Student: The target is the bacterial endoribonuclease YbeY: MMRVLIRSESHYKFDKKLITRAVSQKLLKHIKRSAEVSLSIVGNRKMQALNKTYRDRDYPTDVLSFPLSESADPKIAFVDLPDNVLRLGDIVISYPLAIQLAKDKNLLVDDAIIQLALHGLDHLLGIHHPE

The starting minibinder is: MSILDVMYNFFQKKLNEPGVSPEEKKVLEEILKVIEEGKEKVKKGEIDANKDFVQYWIKVINVAARNREALTLDTTFDLYKLGKELYKLSKKNQ

The two are predicted to dock like this:
């Protein structure tokens, strides 16, 4: 069972069911047991504050990822509970920058949010591009 | 001040903040109980507060994760900040 917890800072308009389906499908491809990820959709003021506090960059960015284990040991990617659910952490998305991405790429807003969420999920899963 | 003391003081401070909901308060109290168990073992000489804190931090993270919906967004991200601080402290004690 894949759980995608979605919270929003404001009354932002997006399709929770569509986003949940896309994120769950990627989780199923990479994890063979129950897993959970949290998704937070915020404004640029909150995103800038988070980026400054946790990445030392004083500007908003489109997506941030916080592996739940990051704070204890950087080698531990997930927190594993006795209930057999792997909890990955948090993905934070800027709604205004998702709107801008949708405009720049000629996408629906929901598709832009999904693209950012899946990119954030790659970070939580430890997937990196070869360079 | 030991790393377990830093953990305890952080959550005690959060518990005493104005406007904490009953649901969040219950989660914070459970977290404090976990840390108190670790402090009791330090008292008995069974563990070291600075070397053995990680198992208790993992238990704290697990309580928070199981109760994610009861915690405010601010508390959730303060928890990530605390974890970074604990990691830095653990490297200083080497």
């Amino acid at each position: 069972m894949m759980r995608v917890l979605i919270r929003s800072e404001s009354h932002y308009k997006f399709d929770k069911k569509l986003i949940t389906r896309a994120v769950s499908q990627k989780l199923l491809k990479h994890i063979k047991r129950s897993a959970e990820v949290s998704l937070s959709i915020v404004g640029n003021r909150k995103m800038q504050a988070l980026n400054k506090t946790y990445r030392d960059r004083d500007y908003p960015t489109d997506v941030l990822s916080f592996p739940l284990s990051e704070s204890a040991d950087p080698k531990i990617a997930f927190v594993d509970l006795p209930d057999n659910v792997l909890r990955l952490g948090d993905i934070v998305i800027s709604y205004p920058l998702a709107i801008q991405l949708a405009k720049d790429k000629n996408l629906l807003v929901d598709d832009a949010i999904i693209q950012l969420a899946l990119h954030g999920l790659d970070h939580l899963l430890g997937i990196h591009h070869p360079e | 001040m030991s790393i377990l003391d830093v953990m305890y003081n952080f959550f005690q401070k959060k518990l005493n903040e104005p406007g904490v909901s009953p649901e969040e308060k219950k989660v914070l109290e459970e977290i404090l109980k976990v840390i108190e168990e670790g402090k009791e073992k330090v008292k008995k000489g069974e563990i070291d507060a600075n070397k053995d804190f990680v198992q208790y931090w993992i238990k704290v993270i697990n309580v928070a994760a199981r109760n994610r919906e009861a915690l405010t967004l601010d508390t959730t991200f303060d928890l990530y900040k605390l974890g970074k601080e604990l990691y830095k402290l653990s490297k200083k004690n080497q």

How does it sit?

Tutor: Mainly through its third and fourth helices. Binder Phe77 lies against a largely hydrophobic target patch, while binder Arg68 and Asp74 form salt bridges with target Asp90 and Lys46, respectively. All structures and outcomes here are computed predictions, untested by experiment.

Student: Binder Arg68 pairs with target Asp90. After Arg68→Lys, how well does the design bind?

Tutor: Probably about as well as before, so arginine stays. The modelled lysine keeps the salt bridge and hydrogen-bonds to target Ser38, though it sits near the positive target Arg7. Either cation seems to serve.

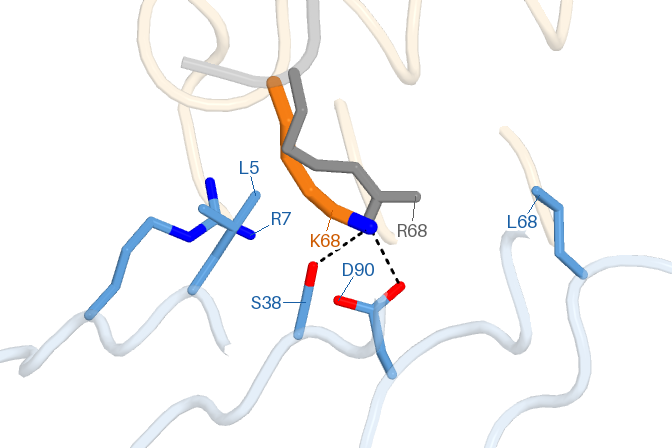
Arg68→Lys, with the old side chain gray, the new one orange, and target residues including Arg7, Ser38 and Asp90 blue. Dashes in these pictures mark polar contacts in a single prediction; the description keeps to bonds found in a majority of the models.

Student: Gain, loss or no change from Asn62→Asp/Leu73→His/Gly83→Asn? The originals touch target Leu81, Ser40 and, faintly, Ser71, respectively.

Tutor: A large predicted loss, with no reliable placement of the binder. Added polarity may spoil the packing, but no single mutation can be blamed.

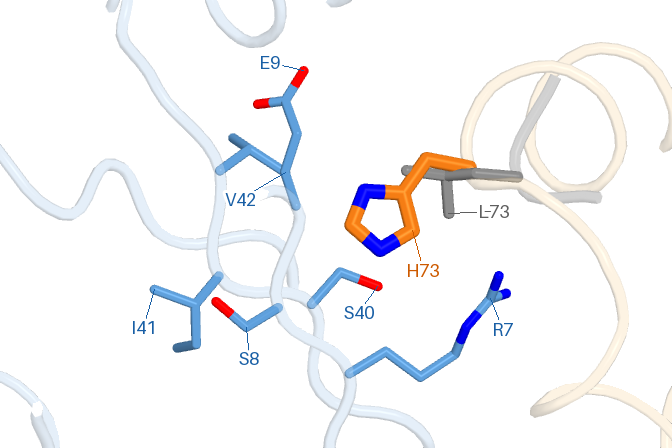
Leu73→His beside target Arg7, Ser40 and Val42.

Student: Binder Phe77 contacts target Leu50, Tyr54, Phe66, Asp90 and Val92. Does Phe77→Met reduce affinity?

Tutor: No, predicted affinity increases, and this becomes the working design. Methionine still meets target Leu50, Phe66 and Asp90 and keeps a backbone hydrogen bond to Tyr54. A flexible hydrophobic chain may fit here more easily than a rigid ring.

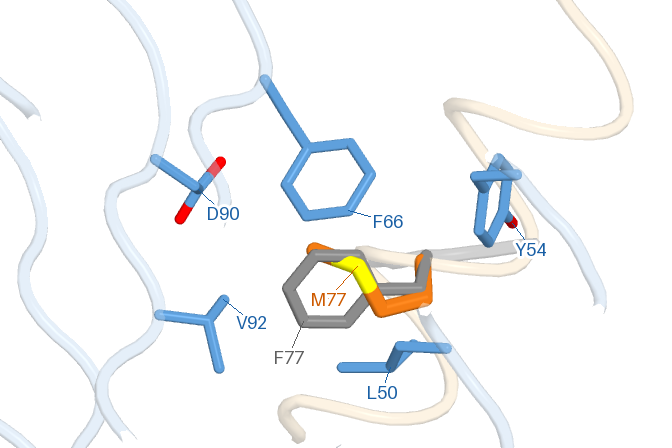
Phe77→Met among target Leu50, Tyr54 and Phe66.

Student: Binder Trp57 grazes target Ser71, and binder Leu71 makes a backbone hydrogen bond with target Arg7. Is Trp57→Tyr/Leu71→Gln better, worse or a tie?

Tutor: Far worse in the prediction. No dependable pose emerges, so contacts cannot explain why.

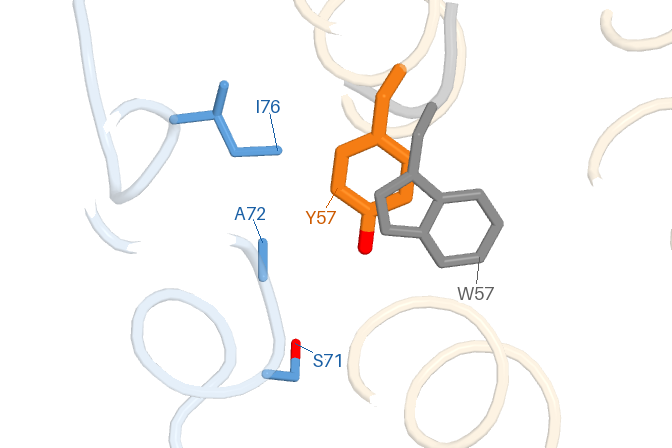
Trp57→Tyr near target Ser71, Ala72 and Ile76.

Student: Binder Lys81 rests on target Tyr54. How is binding after Lys81→Phe?

Tutor: Predicted to be about the same, so lysine stays. Phenylalanine adds contact with target Thr53 and a backbone hydrogen bond to Tyr54, but extra contacts need not bring a gain.

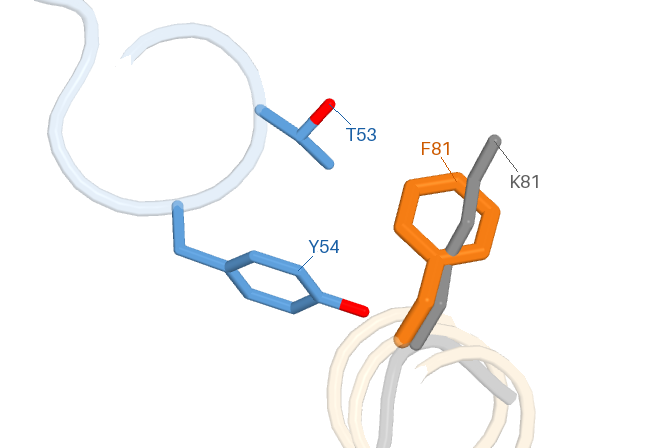
Lys81→Phe beside target Thr53 and Tyr54.

Student: Gain or loss from Glu69→Leu/Thr72→Glu/Lys84→Tyr? Glu69 lies against target Leu5, Thr72 brushes target Arg7, and Lys84 skims target Tyr54 and Glu70.

Tutor: A predicted loss. The binder's placement becomes uncertain, leaving the cause unresolved.

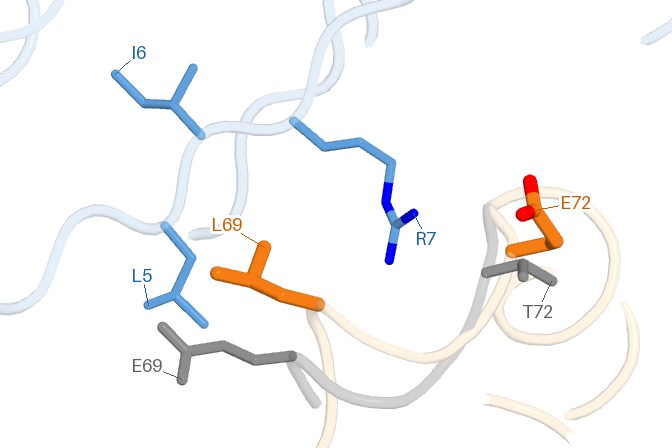
Glu69→Leu/Thr72→Glu near target Leu5, Ile6 and Arg7.

Student: Binder Arg68 now touches target Leu5 and bonds with Ser38 and Asp90, close to Arg7. Does Arg68→Met reduce affinity?

Tutor: Yes, predicted affinity drops sharply, and no convincing pose remains. Since lysine is tolerated, the positive charge facing target Asp90 probably matters.

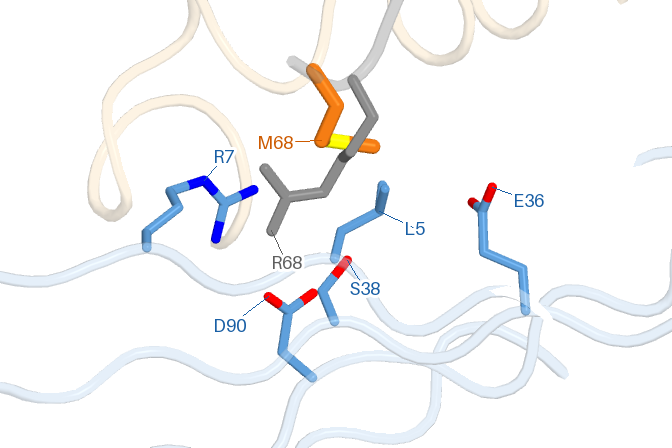
Arg68→Met among target Arg7, Ser38 and Asp90.

Student: Binder Leu73 sits against target Ser40. How would you tag Leu73→Tyr?

Tutor: Much worse, by prediction, with no trustworthy pose. The larger ring may not fit against the target's strands.

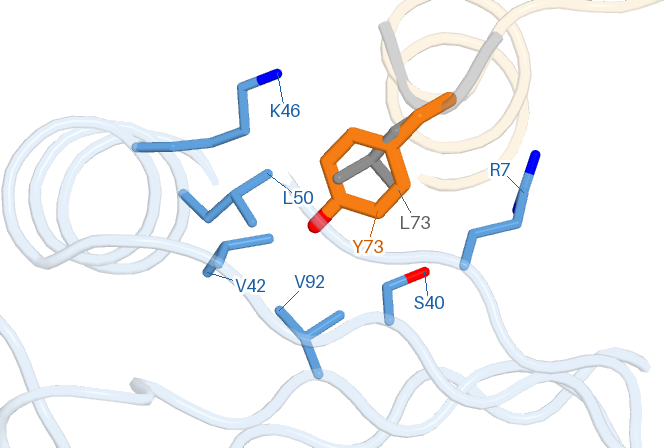
Leu73→Tyr near target Ser40, Val42 and Val92.

Student: Binder Arg66 hardly reaches target Arg87. How well does the design bind after Arg66→Met?

Tutor: Better, the prediction says, and the mutation is kept. Methionine settles against target Leu81 and Asp83, plausibly gaining nonpolar packing while removing a positive charge near another.

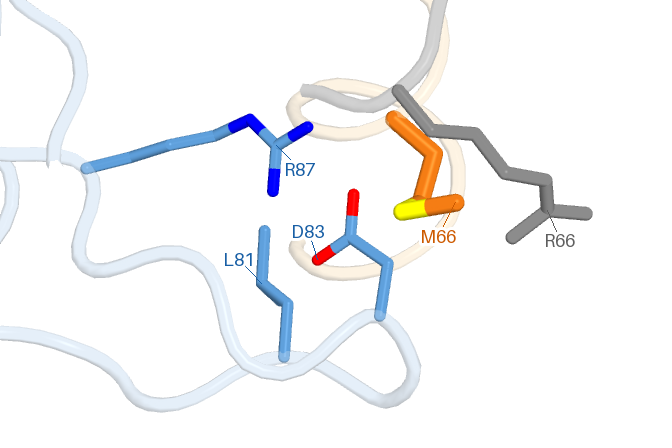
Arg66→Met beside target Leu81, Asp83 and Arg87.

Student: Binder Tyr80 hydrogen-bonds to target Asp90 and the Phe66 backbone, also touching Leu68 and Ser71. Binder Lys91 has no lasting contact. Gain, loss or no change from Tyr80→Arg/Lys91→Glu?

Tutor: A predicted gain, and both join the working design. Arg80 bonds to the backbone of target Phe66 and Pro67 and forms a salt bridge with Asp90. Binder Glu91 stays off the interface, so arginine is the likelier contributor, though this round cannot separate them.

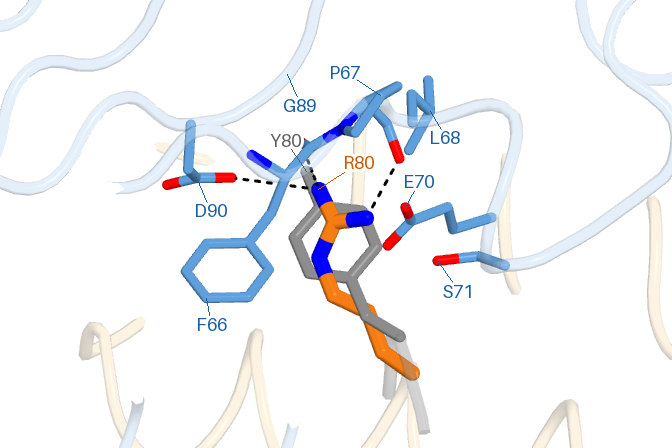
Tyr80→Arg near target Phe66, Pro67 and Asp90.

Student: Does Ile61→Arg/Ala65→Ile/Arg80→Val reduce affinity? Arg80 has those bonds, Ile61 touches target Ser71 and Ala72, and Ala65 makes a backbone hydrogen bond with target Arg87.

Tutor: Yes, computed affinity falls steeply. Arg61 meets target Phe78, Ile65 meets target Leu68 and Arg87, and Val80 touches only target Ser71. Losing the polar bonds of binder Arg80 may be part of the cost.

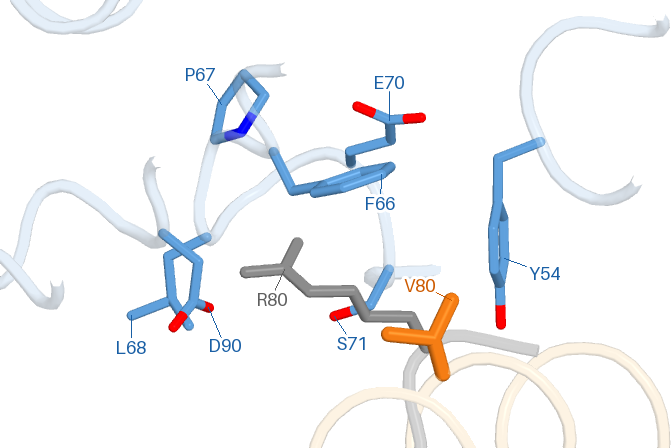
Arg80→Val near target Phe66, Ser71 and Asp90.

Student: Binder Leu73 now contacts target Val92 as well as Ser40. On this working design, is Leu73→Tyr better, worse or a tie?

Tutor: Again predicted to be far worse, without a credible pose. The intervening mutations apparently make no room for the ring.

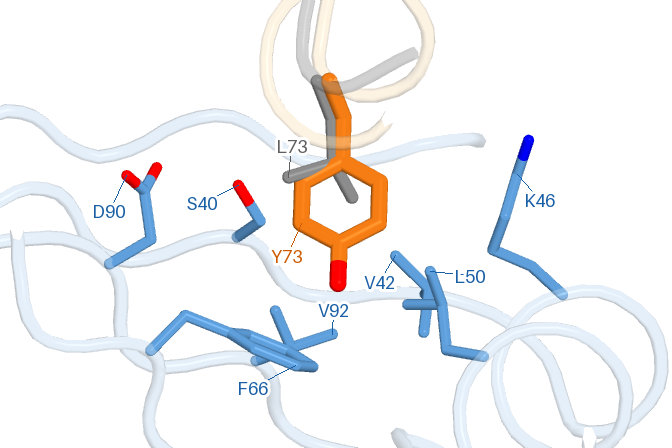
Leu73→Tyr laid onto the earlier design's pose, near target Ser40, Val42 and Val92.

Student: Binder Met66 lies on target Leu81, Pro82 and Asp83, and binder Met77 on target Leu50, Tyr54 and Phe66. How is binding after Met66→Asn/Met77→Glu?

Tutor: Expected to be much weaker, and the pose is unresolved. Both swaps put polar groups against greasy surfaces, and burying glutamate could be especially costly.

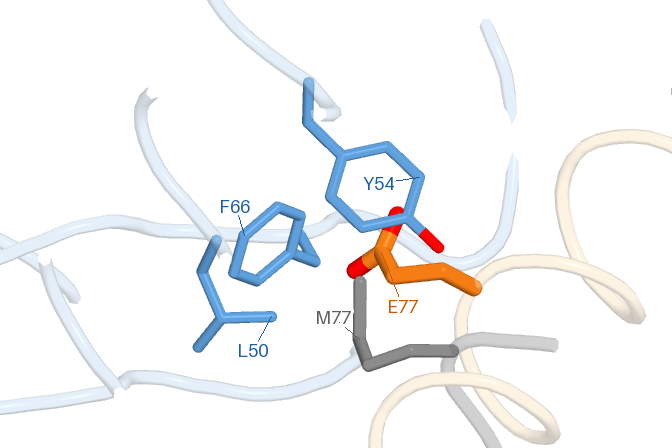
Met77→Glu among target Leu50, Tyr54 and Phe66.

Student: Binder Tyr87 only brushes target Ser71 and Ala72. Gain, loss or no change from Tyr87→Leu?

Tutor: A large computed loss. Leucine reaches target Asp73 and Ile76, but binder Trp57 loses its hydrogen bond to target Ser71, and binder Ile58 and Ile61 lose contacts nearby. The fit against this target loop seems to shift.

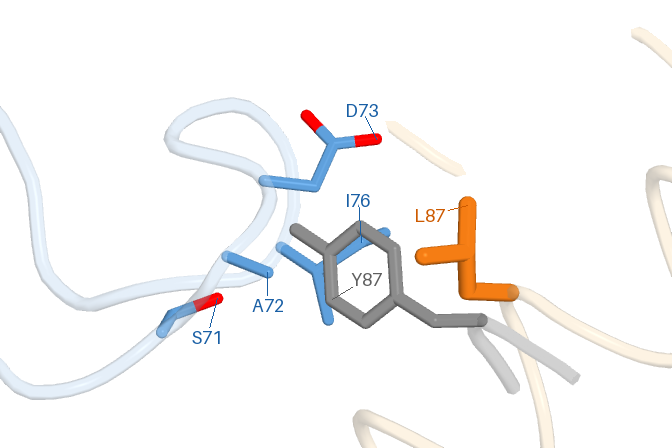
Tyr87→Leu beside target Ser71, Asp73 and Ile76.

Student: Binder Ile61 meets target Ser71 and Ala72, and binder Met77 occupies the hydrophobic patch. Does Ile61→Leu/Met77→Tyr reduce affinity?

Tutor: Yes, predicted affinity falls greatly, with no reliable placement. That fits a preference for methionine over rings at 77, although Leu61 may share the blame.

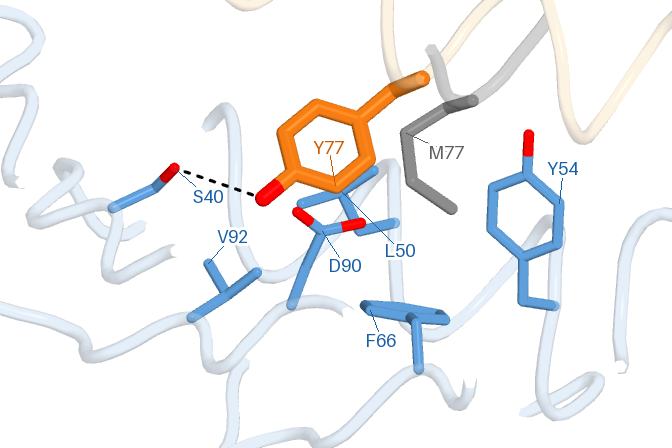
Met77→Tyr among target Leu50, Tyr54 and Phe66.

Student: Binder Glu69 touches target Leu5 and makes a backbone hydrogen bond with Arg7, while binder Leu73 meets target Ser40 and Val92. Your tag for Glu69→His/Leu73→Ile?

Tutor: Far worse, as modelled. Ile73 keeps those partners and adds target Asp90, but His69 scarcely reaches its own, and contacts with target Ser71 and Ile76 are lost. Either mutation could be unseating the binder.

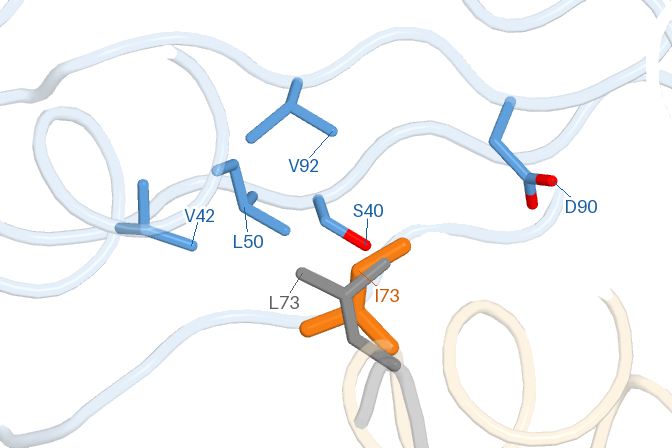
Leu73→Ile near target Ser40, Asp90 and Val92.

Student: Binder Val54 and Gly83 lack steady contacts, and Thr76 grazes target Asp90. How is binding after Val54→Ala/Thr76→Val/Gly83→Lys?

Tutor: Predicted to improve, so all three are kept. Ala54 and Val76 make only slight contact, while Lys83 lies on target Ser71 and hydrogen-bonds to the backbone of Glu70 and Ala72. Binder Tyr87 gains a hydrogen bond to target Asp73, though binder Arg80 loses its bridge to target Asp90. A firmer hold on the loop may explain the gain, but no mutation is isolated.

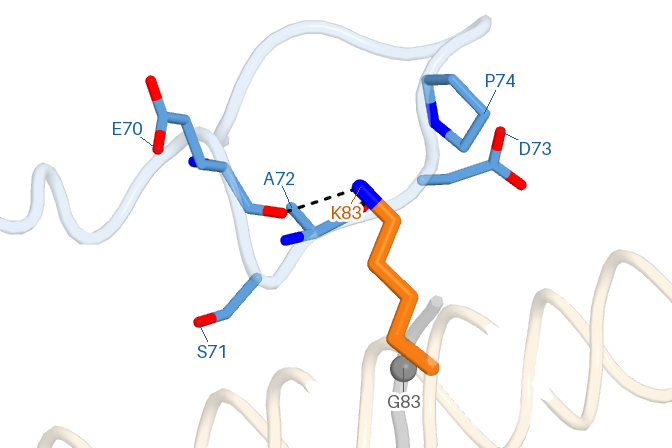
Gly83→Lys beside target Glu70, Ser71 and Ala72.

Student: Gain, loss or no change from Ala70→Gln/Tyr87→Trp? Ala70 skims target Arg7, and Tyr87 rests on and bonds to target Asp73.

Tutor: Essentially no predicted change, so neither is kept. Gln70 remains marginal, and Trp87 touches target Asp73 without the hydrogen bond. Given the leucine result, an aromatic ring may matter more than that bond.

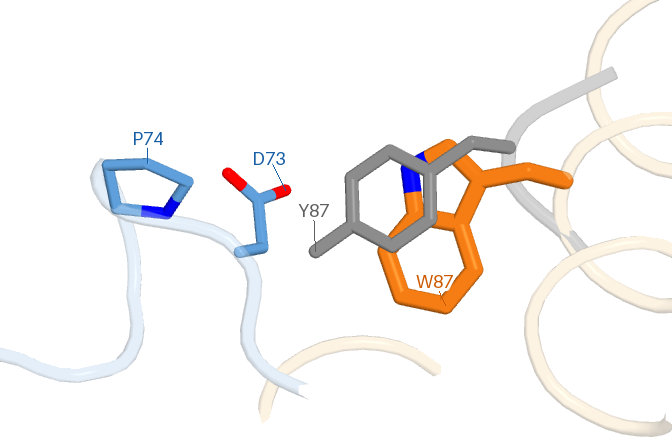
Tyr87→Trp beside target Asp73 and Pro74.

Student: Which design comes out best overall?

Tutor: The one carrying Val54→Ala/Arg66→Met/Thr76→Val/Phe77→Met/Tyr80→Arg/Gly83→Lys/Lys91→Glu, predicted to be far better than the start, with a confidently modelled interface: MSILDVMYNFFQKKLNEPGVSPEEKKVLEEILKVIEEGKEKVKKGEIDANKDFAQYWIKVINVAAMNREALTLDTVMDLRKLKKELYKLSEKNQ

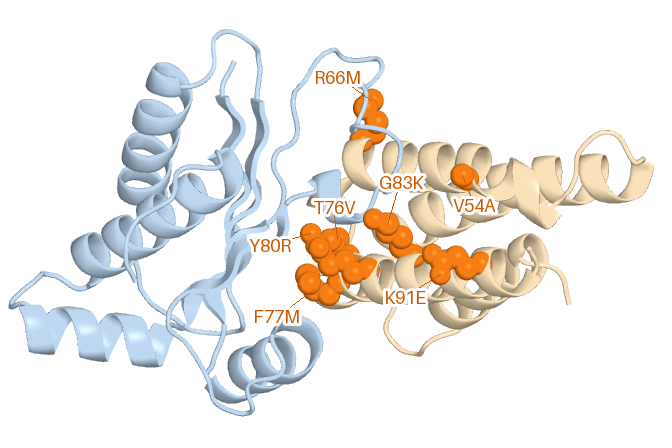
The final complex, with the target pale blue, the binder pale orange and side chains that differ from the start as orange spheres.

Student: What does this target want from a binder?

Tutor: The predictions favor flexible hydrophobic side chains at binder positions 77, against target Leu50, Tyr54 and Phe66, and 66, against target Leu81. Methionine helps on its own at each. They also favor a positive charge at binder 68 facing target Asp90, leucine at binder 73 and an aromatic ring at binder 87. Less certainly, since they arrive with other mutations, they favor binder Arg80 and Lys83, long cations that donate hydrogen bonds to the target backbone between Phe66 and Ala72.

They argue against removing the charge at 68, or placing tyrosine at 73 or leucine at 87. Combined mutations also suggest avoiding polar replacements for the methionines and a short hydrophobic residue at 80.